Researcher: A helical tryptophan, with lysine and glutamate side chains nearby, marks this site on a DUF4224 domain-containing protein from Comamonas. The binder is a nanobody, numbered sequentially along its chain rather than by an antibody scheme.

Target: MTGFLTKEERRELTGYRNQSPQIAWLKSKGLPFQIDEDRLIVMRSHVQQWIEGKPLVKSKGVNFSAVK

Starting nanobody: QVQLQESGGGLVQAGSSLRLACAATGSISGIFSMGWYRQAPGKQRGMVAIIFPLSITSYADSVKGRFTISRDNAKNTVYLQMNSLKPEDTATYYCHALVYRPGDDSDSEYDYWGQGTQVTVSS

A model of the two together, with the target as the first chain:
Amino acid sequence: MTGFLTKEERRELTGYRNQSPQIAWLKSKGLPFQIDEDRLIVMRSHVQQWIEGKPLVKSKGVNFSAVK
Amino acid sequence: QVQLQESGGGLVQAGSSLRLACAATGSISGIFSMGWYRQAPGKQRGMVAIIFPLSITSYADSVKGRFTISRDNAKNTVYLQMNSLKPEDTATYYCHALVYRPGDDSDSEYDYWGQGTQVTVSS
């Protein structure tokens, strides 16, 4: 729970109620996400880092600071 | 369109507190973040504090521990509580809102600014 955004937190972050436009929004902003058994998973730490402008430097992580 | 109205500025002595308010009206459903910037004469406008979704906040290093940004969603108003004011905090303080317009052709991001409120801190 504390590591992943809740349903309401995903709605608050993206401004969309439904999952498809939420995914499109996340892609457009360069925020990483995963789909697990039809659930949209967004890590809270990635949102914090994205807001602070810091790159994601973990192995296998996505680095979008230069892209967008 | 979003309109931003600042209030709460004034002339105070060093060590005093002030609370700024910024009320947002208009097409407010698309607001992503709101915050405060300041500009002293001859300087560039600089970030002071921003509040984002999920109550995530960001502060300039010079104000951390002294200033607190907060939001009242019922009033669509953002506040900046400024404690332990110093002469170097003297500036015009501008409210800012970042708005996303989902579904627009351009996927547009819009910046809206208030007219500014003066804060003057005398030694």

How do they meet?

Modeller: All structures and binding changes here are computed, reflecting how a prediction model rates each variant's interface, and none is measured. The binder's Phe32 in CDR1 lies against the target's Trp25 and Trp50. In CDR2, Phe52 and Ile56 meet the target's Ile51, while Pro53 and Leu54 sit by its Glu12. CDR3 reaches the target's Tyr16, Trp25 and Lys29.

Researcher: What happens with L54I in CDR2 and P102V in CDR3?

Modeller: Predicted binding is essentially unchanged, so the parent sequence stays. Like leucine, Ile54 touches the target's Leu5 and Glu9 and hydrogen-bonds through its backbone to Glu12, but it trades packing against Glu12 for Val47. Val102 keeps proline's contact with the target's Tyr16. The binder shifts and picks up the target's Lys58 and Ser59, to no net benefit.

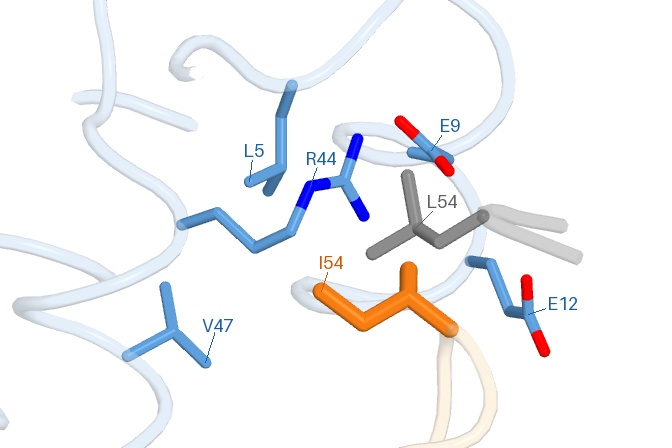
L54I is shown near the target's Leu5, Glu9, Glu12 and Val47, with the old side chain gray, the new one orange and target residues blue. Here and below, any dashes link polar atoms that lie close in one sampled model; only those that persist from model to model count as bonds in the text.

Researcher: And P53K, in CDR2?

Modeller: It underperforms in silico. Pro53 rests against the target's Glu12, and although lysine could in principle pair with that acid, the model cannot place this variant reliably. The loop may depend on proline's compact, rigid ring.

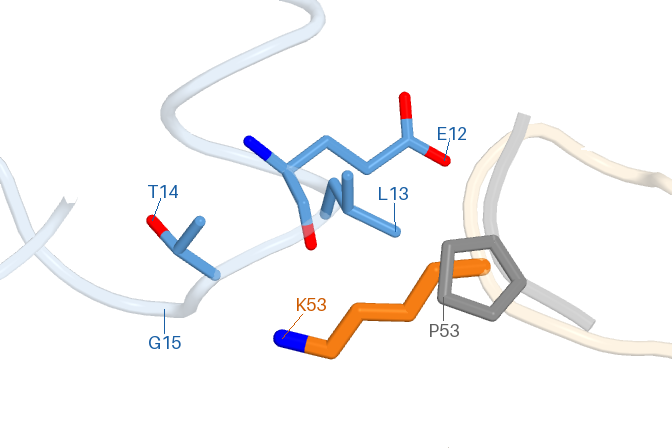
P53K is overlaid on the parent's pose, beside the target's Glu12 and Leu13.

Researcher: What about I56L in CDR2 with E109Q in CDR3?

Modeller: Predicted affinity decreases. In the parent sequence, Ile56 touches the target's Ile51 and Glu109 forms a salt bridge with its Lys29. The variant's position is uncertain. Neutral glutamine cannot make that bridge and leucine branches differently, so either replacement could be responsible.

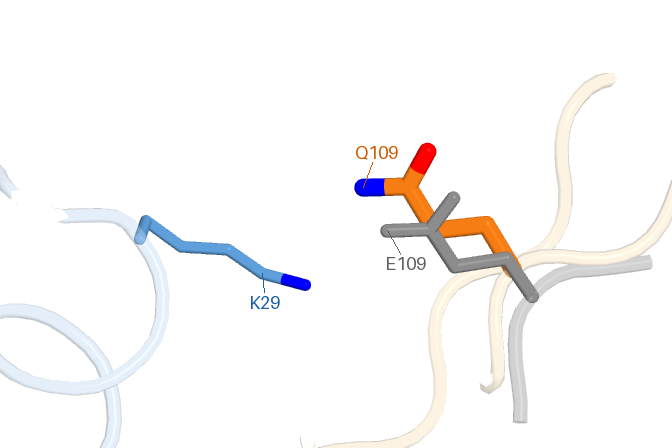
E109Q is overlaid on the parent's pose, next to the target's Lys29.

Researcher: How does P53Y fare?

Modeller: It is a far poorer predicted binder, with no dependable binding arrangement. Tyrosine frees the backbone and puts a large ring where proline meets the target's Glu12, and either effect could unsettle CDR2.

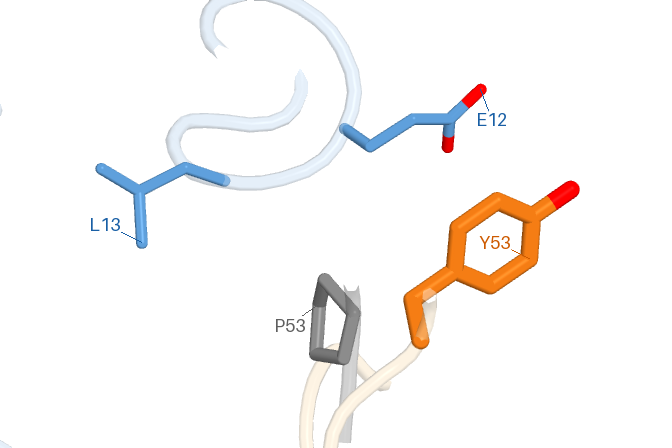
P53Y is shown with the target's Glu12 and Leu13.

Researcher: What does F32I do in CDR1?

Modeller: The design is predicted to bind more weakly, and the model does not settle on a pose. Phe32 offers a broad aromatic face to the target's Trp25 and Trp50. Isoleucine is also hydrophobic, but probably cannot cover those rings as well.

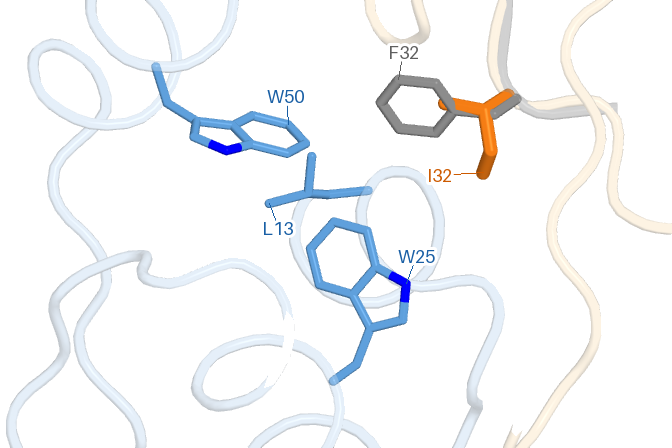
F32I is overlaid on the parent's pose, among the target's Leu13, Trp25 and Trp50.

Researcher: And P53H?

Modeller: Predicted binding is sharply reduced. Histidine could hydrogen-bond to the target's Glu12, which proline touches, yet no credible complex emerges. Like lysine and tyrosine, it lacks proline's restraint on the backbone.

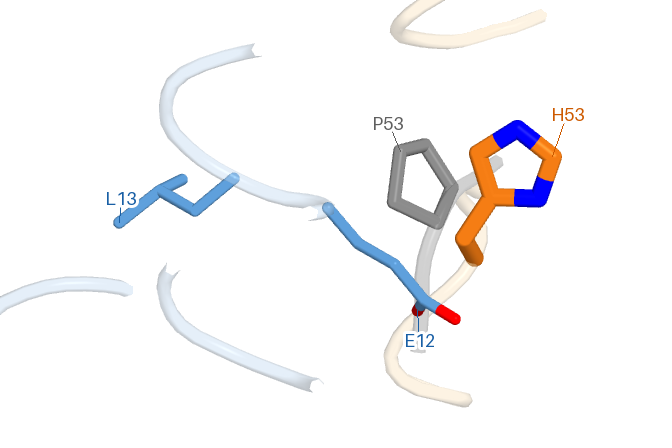
P53H is shown beside the target's Glu12 and Leu13.

Researcher: What about G103T in CDR3?

Modeller: Predicted affinity stays about level, and the replacement is not kept. Gly103 only grazes the target's Tyr16, and threonine makes no persistent contact. The added side chain apparently has little to engage.

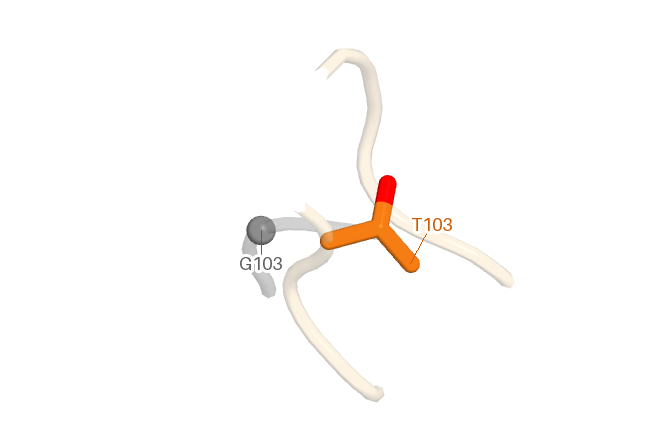
G103T is shown with the old binder overlaid on the new pose and no target residue close enough to draw.

Researcher: What if P53N and L54K come together in CDR2?

Modeller: The pair underperforms badly in silico, leaving the binder's placement unresolved. In the parent sequence both residues touch the target's Glu12, and Leu54 also lies against Leu5 and Glu9. Those glutamates might seem to invite lysine, but their nonpolar stems can also serve as packing surface. The two replacements' effects cannot be separated.

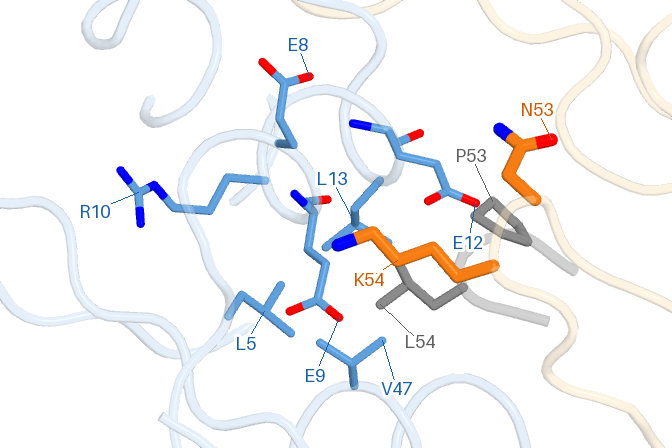
P53N and L54K are overlaid on the parent's pose, near the target's Leu5, Glu9, Glu12 and Leu13.

Researcher: How does Y100R behave in CDR3?

Modeller: There is no real change in predicted binding, so the parent sequence stands. Tyr100 lies against the target's Trp25 and Lys29, whereas arginine keeps only Trp25, in a shifted pose. The aromatic ring seems dispensable here.

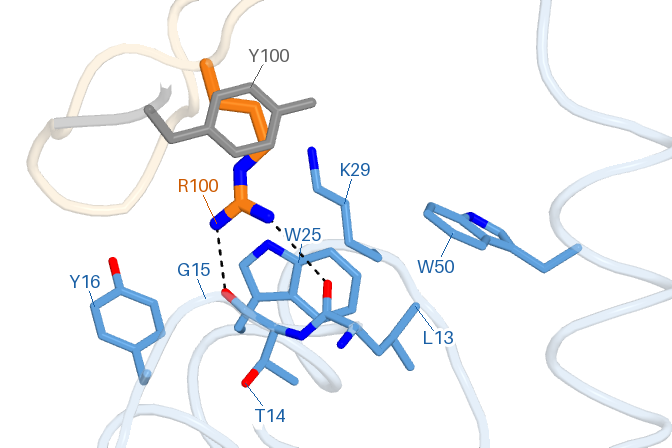
Y100R is shown with target residues including Tyr16, Trp25, Lys29 and Trp50.

Researcher: And Y100Q?

Modeller: This design outperforms in silico and becomes the parent sequence. The binder moves, and tyrosine's packing against the target's Trp25 and Lys29 gives way to a hydrogen bond from glutamine to Lys29. A smaller, neutral amide can accept a bond from lysine, as arginine cannot, though the new pose may matter as much.

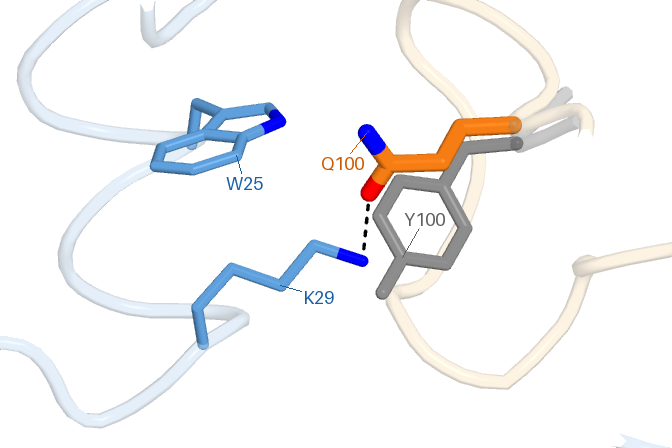
Y100Q is shown near the target's Trp25 and Lys29, with the old binder overlaid on the new pose.

Researcher: On that background, what do F52I in CDR2 and S106P in CDR3 do?

Modeller: Predicted affinity increases greatly, and both are carried forward. Ile52 keeps phenylalanine's contact with the target's Ile51. Ser106 touches the target's Ser28 and hydrogen-bonds to it and to Lys29, while proline merely brushes Ser28.

The pose changes again. The binder's Ile56 gains the target's Val47, its Thr57 backbone bonds to Gln48, and its framework Met47 moves from the target's Leu56 to Pro55. The target's Lys54 loses contact with the binder's Phe32 and its salt bridge to Glu109. A smaller residue at 52 may let CDR2 seat better, and proline may stiffen CDR3, but neither can be credited alone.

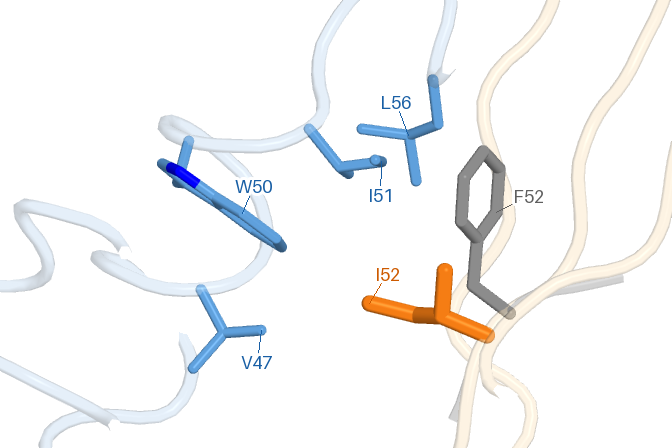
F52I is shown among the target's Val47, Trp50, Ile51 and Leu56.

Researcher: What is the effect of F32V?

Modeller: The design is predicted to bind much more weakly, and its orientation becomes uncertain. Valine is probably too short to span the target's Trp25 and Trp50 as Phe32 does. Together with F32I, this suggests that hydrophobicity alone is insufficient there.

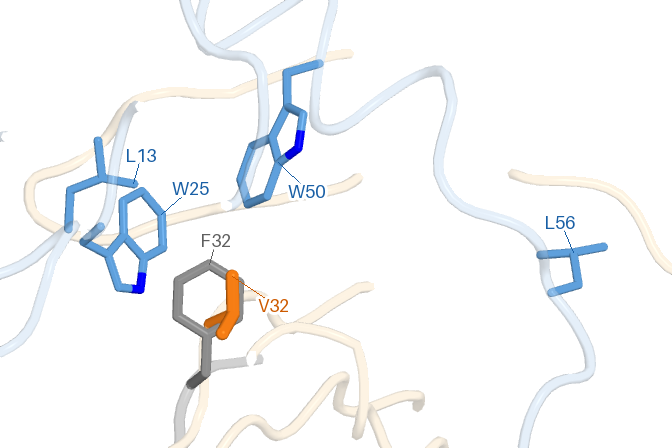
F32V is shown with the target's Leu13, Trp25, Trp50 and Leu56.

Researcher: And L54H?

Modeller: Predicted affinity falls steeply, with no trustworthy pose. Leu54 fits against the target's Leu5, Glu9 and Glu12, its backbone bonded to Glu12. A flat, polar ring seems a poor substitute for that aliphatic side chain, despite the nearby acids.

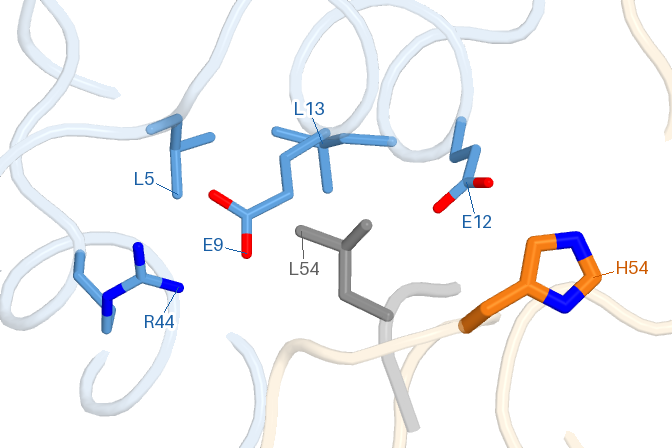
L54H is shown near the target's Leu5, Glu9, Glu12 and Leu13.

Researcher: What about P53S?

Modeller: It is a much poorer predicted binder, and the model cannot locate it with confidence. Pro53 now touches the target's Leu13 as well as Glu12. Serine is small, so crowding cannot explain every loss at this position. Proline's rigidity and nonpolar ring are the likelier common factor.

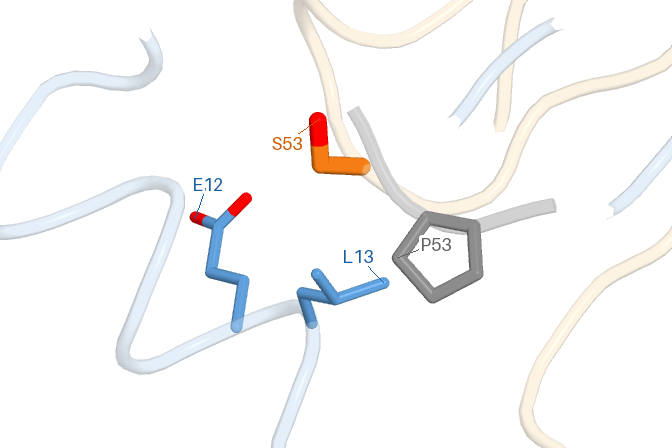
P53S is shown beside the target's Glu12 and Leu13.

Researcher: How do I52K and I56P fare together in CDR2?

Modeller: Predicted binding is greatly reduced, and no reliable complex forms in the model. Ile52 normally meets the target's Ile51, and Ile56 its Val47 and Gln48. Lysine brings a charge to a hydrophobic contact, while proline may distort the backbone. Either could account for the loss.

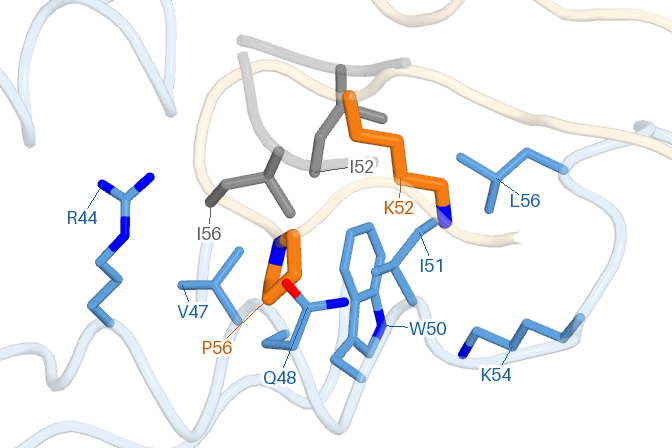
I52K and I56P are overlaid on the parent's pose, near the target's Val47, Gln48, Trp50 and Ile51.

Researcher: And I56F alone?

Modeller: Predicted binding is improved, making this the parent sequence. Phenylalanine retains isoleucine's contacts with the target's Val47 and Gln48 and extends to Arg44. Its broader coverage of that helix plausibly outweighs the loss of the backbone hydrogen bond between the binder's Leu54 and the target's Glu12.

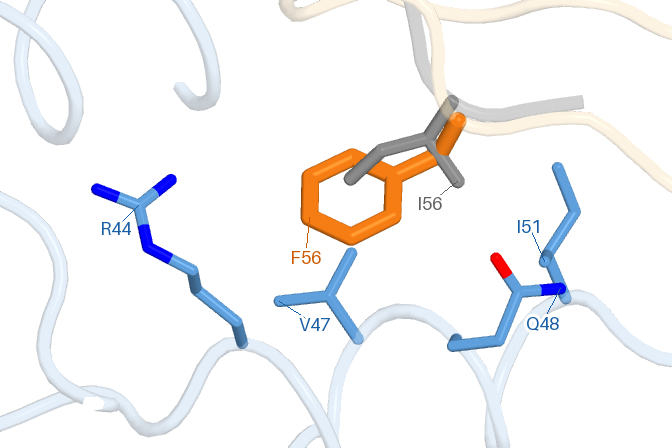
I56F is shown with the target's Arg44, Val47, Gln48 and Ile51.

Researcher: What does L54I do by itself in this background?

Modeller: It underperforms in silico. Isoleucine keeps leucine's contacts with the target's Leu5, Glu9 and Glu12 and adds Leu13. Elsewhere, the binder's Phe56 reaches the target's Leu5, while Ser62 and Gln100 gain hydrogen bonds. These contacts do not explain the decline. The earlier neutral result included P102V and a different parent sequence, so tolerance may depend on context.

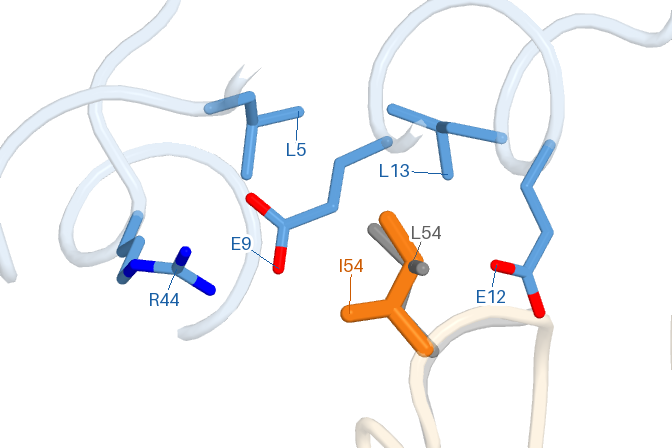
L54I is shown among the target's Leu5, Glu9, Glu12, Leu13 and Arg44.

Researcher: What about L98F in CDR3?

Modeller: Predicted affinity decreases markedly. Phenylalanine keeps leucine's contact with the target's Leu56 and adds Lys58, and the binder's Gln100 and Pro102 gain contacts too. However, framework Tyr37 loses its hydrogen bond to the target's Leu56 backbone, Arg45 loses the target's Phe64, and Met47 loses Gly53. The larger ring may push this target loop off the framework.

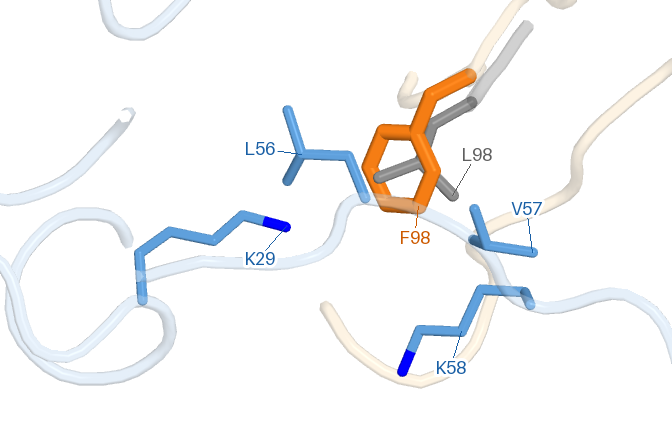
L98F is shown with the target's Lys29, Leu56, Val57 and Lys58.

Researcher: And S58D, in CDR2?

Modeller: The design is predicted to bind more weakly. Ser58 touches the target's Ile51 and hydrogen-bonds to the backbone of Ile51 and Gly53. Aspartate touches Ile51 and Glu52 but makes neither bond, probably because it lacks a hydroxyl donor, and its charge sits beside another acid. The binder's Tyr37 and Met47 also lose their hold on the target's loop.

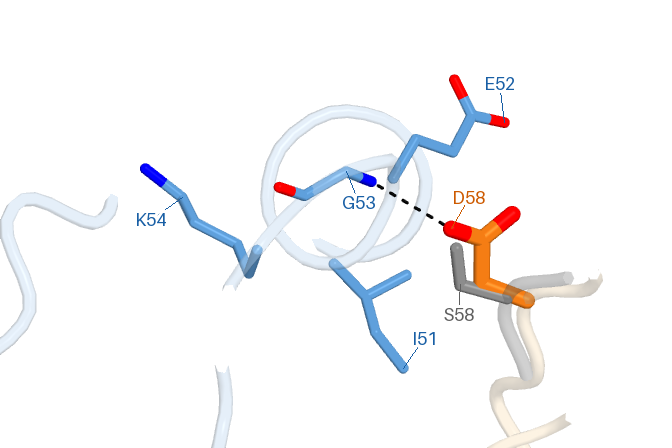
S58D is shown near the target's Ile51, Glu52, Gly53 and Lys54.

Researcher: Which design comes out best overall?

Modeller: The one carrying F52I, I56F, Y100Q and S106P. It has a confidently modelled interface and is predicted to bind far more tightly than the start.

Final nanobody: QVQLQESGGGLVQAGSSLRLACAATGSISGIFSMGWYRQAPGKQRGMVAIIIPLSFTSYADSVKGRFTISRDNAKNTVYLQMNSLKPEDTATYYCHALVQRPGDDPDSEYDYWGQGTQVTVSS

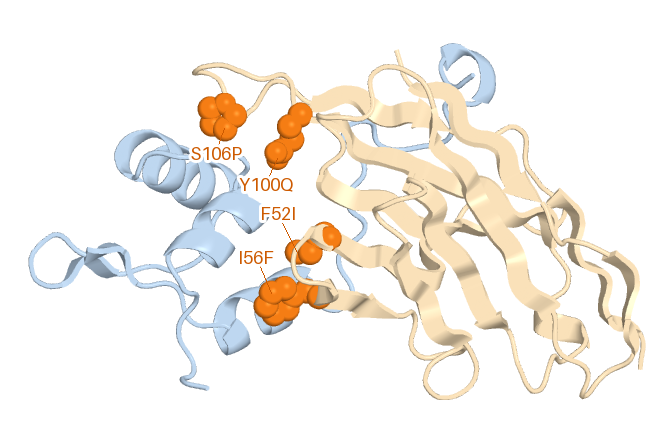
The final complex is shown with the target pale blue, the binder pale orange and the side chains that differ from the start as orange spheres.

Researcher: So what does this target want from a binder?

Modeller: The predictions favor an aromatic residue at binder position 32 against the target's Trp25 and Trp50. In CDR2 they favor proline at 53 and leucine at 54 against the helix bearing Glu12, phenylalanine at 56 across Arg44, Val47 and Gln48, and serine at 58 to bond with the target's backbone. Ile52 and Pro106 are favored as a pair.

In CDR3, neutral glutamine suits position 100, though in the final model it bonds to the target's Trp25, while the binder's Glu109 pairs with Lys29. Leucine at 98 appears to leave room for the target's long loop to rest against framework Tyr37, Arg45 and Met47.

The predictions argue against smaller aliphatic residues at 32, replacing Pro53, polar side chains at 54, an acid at 58 and extra bulk at 98. They also caution against choosing a side chain simply because the target has an opposite charge nearby.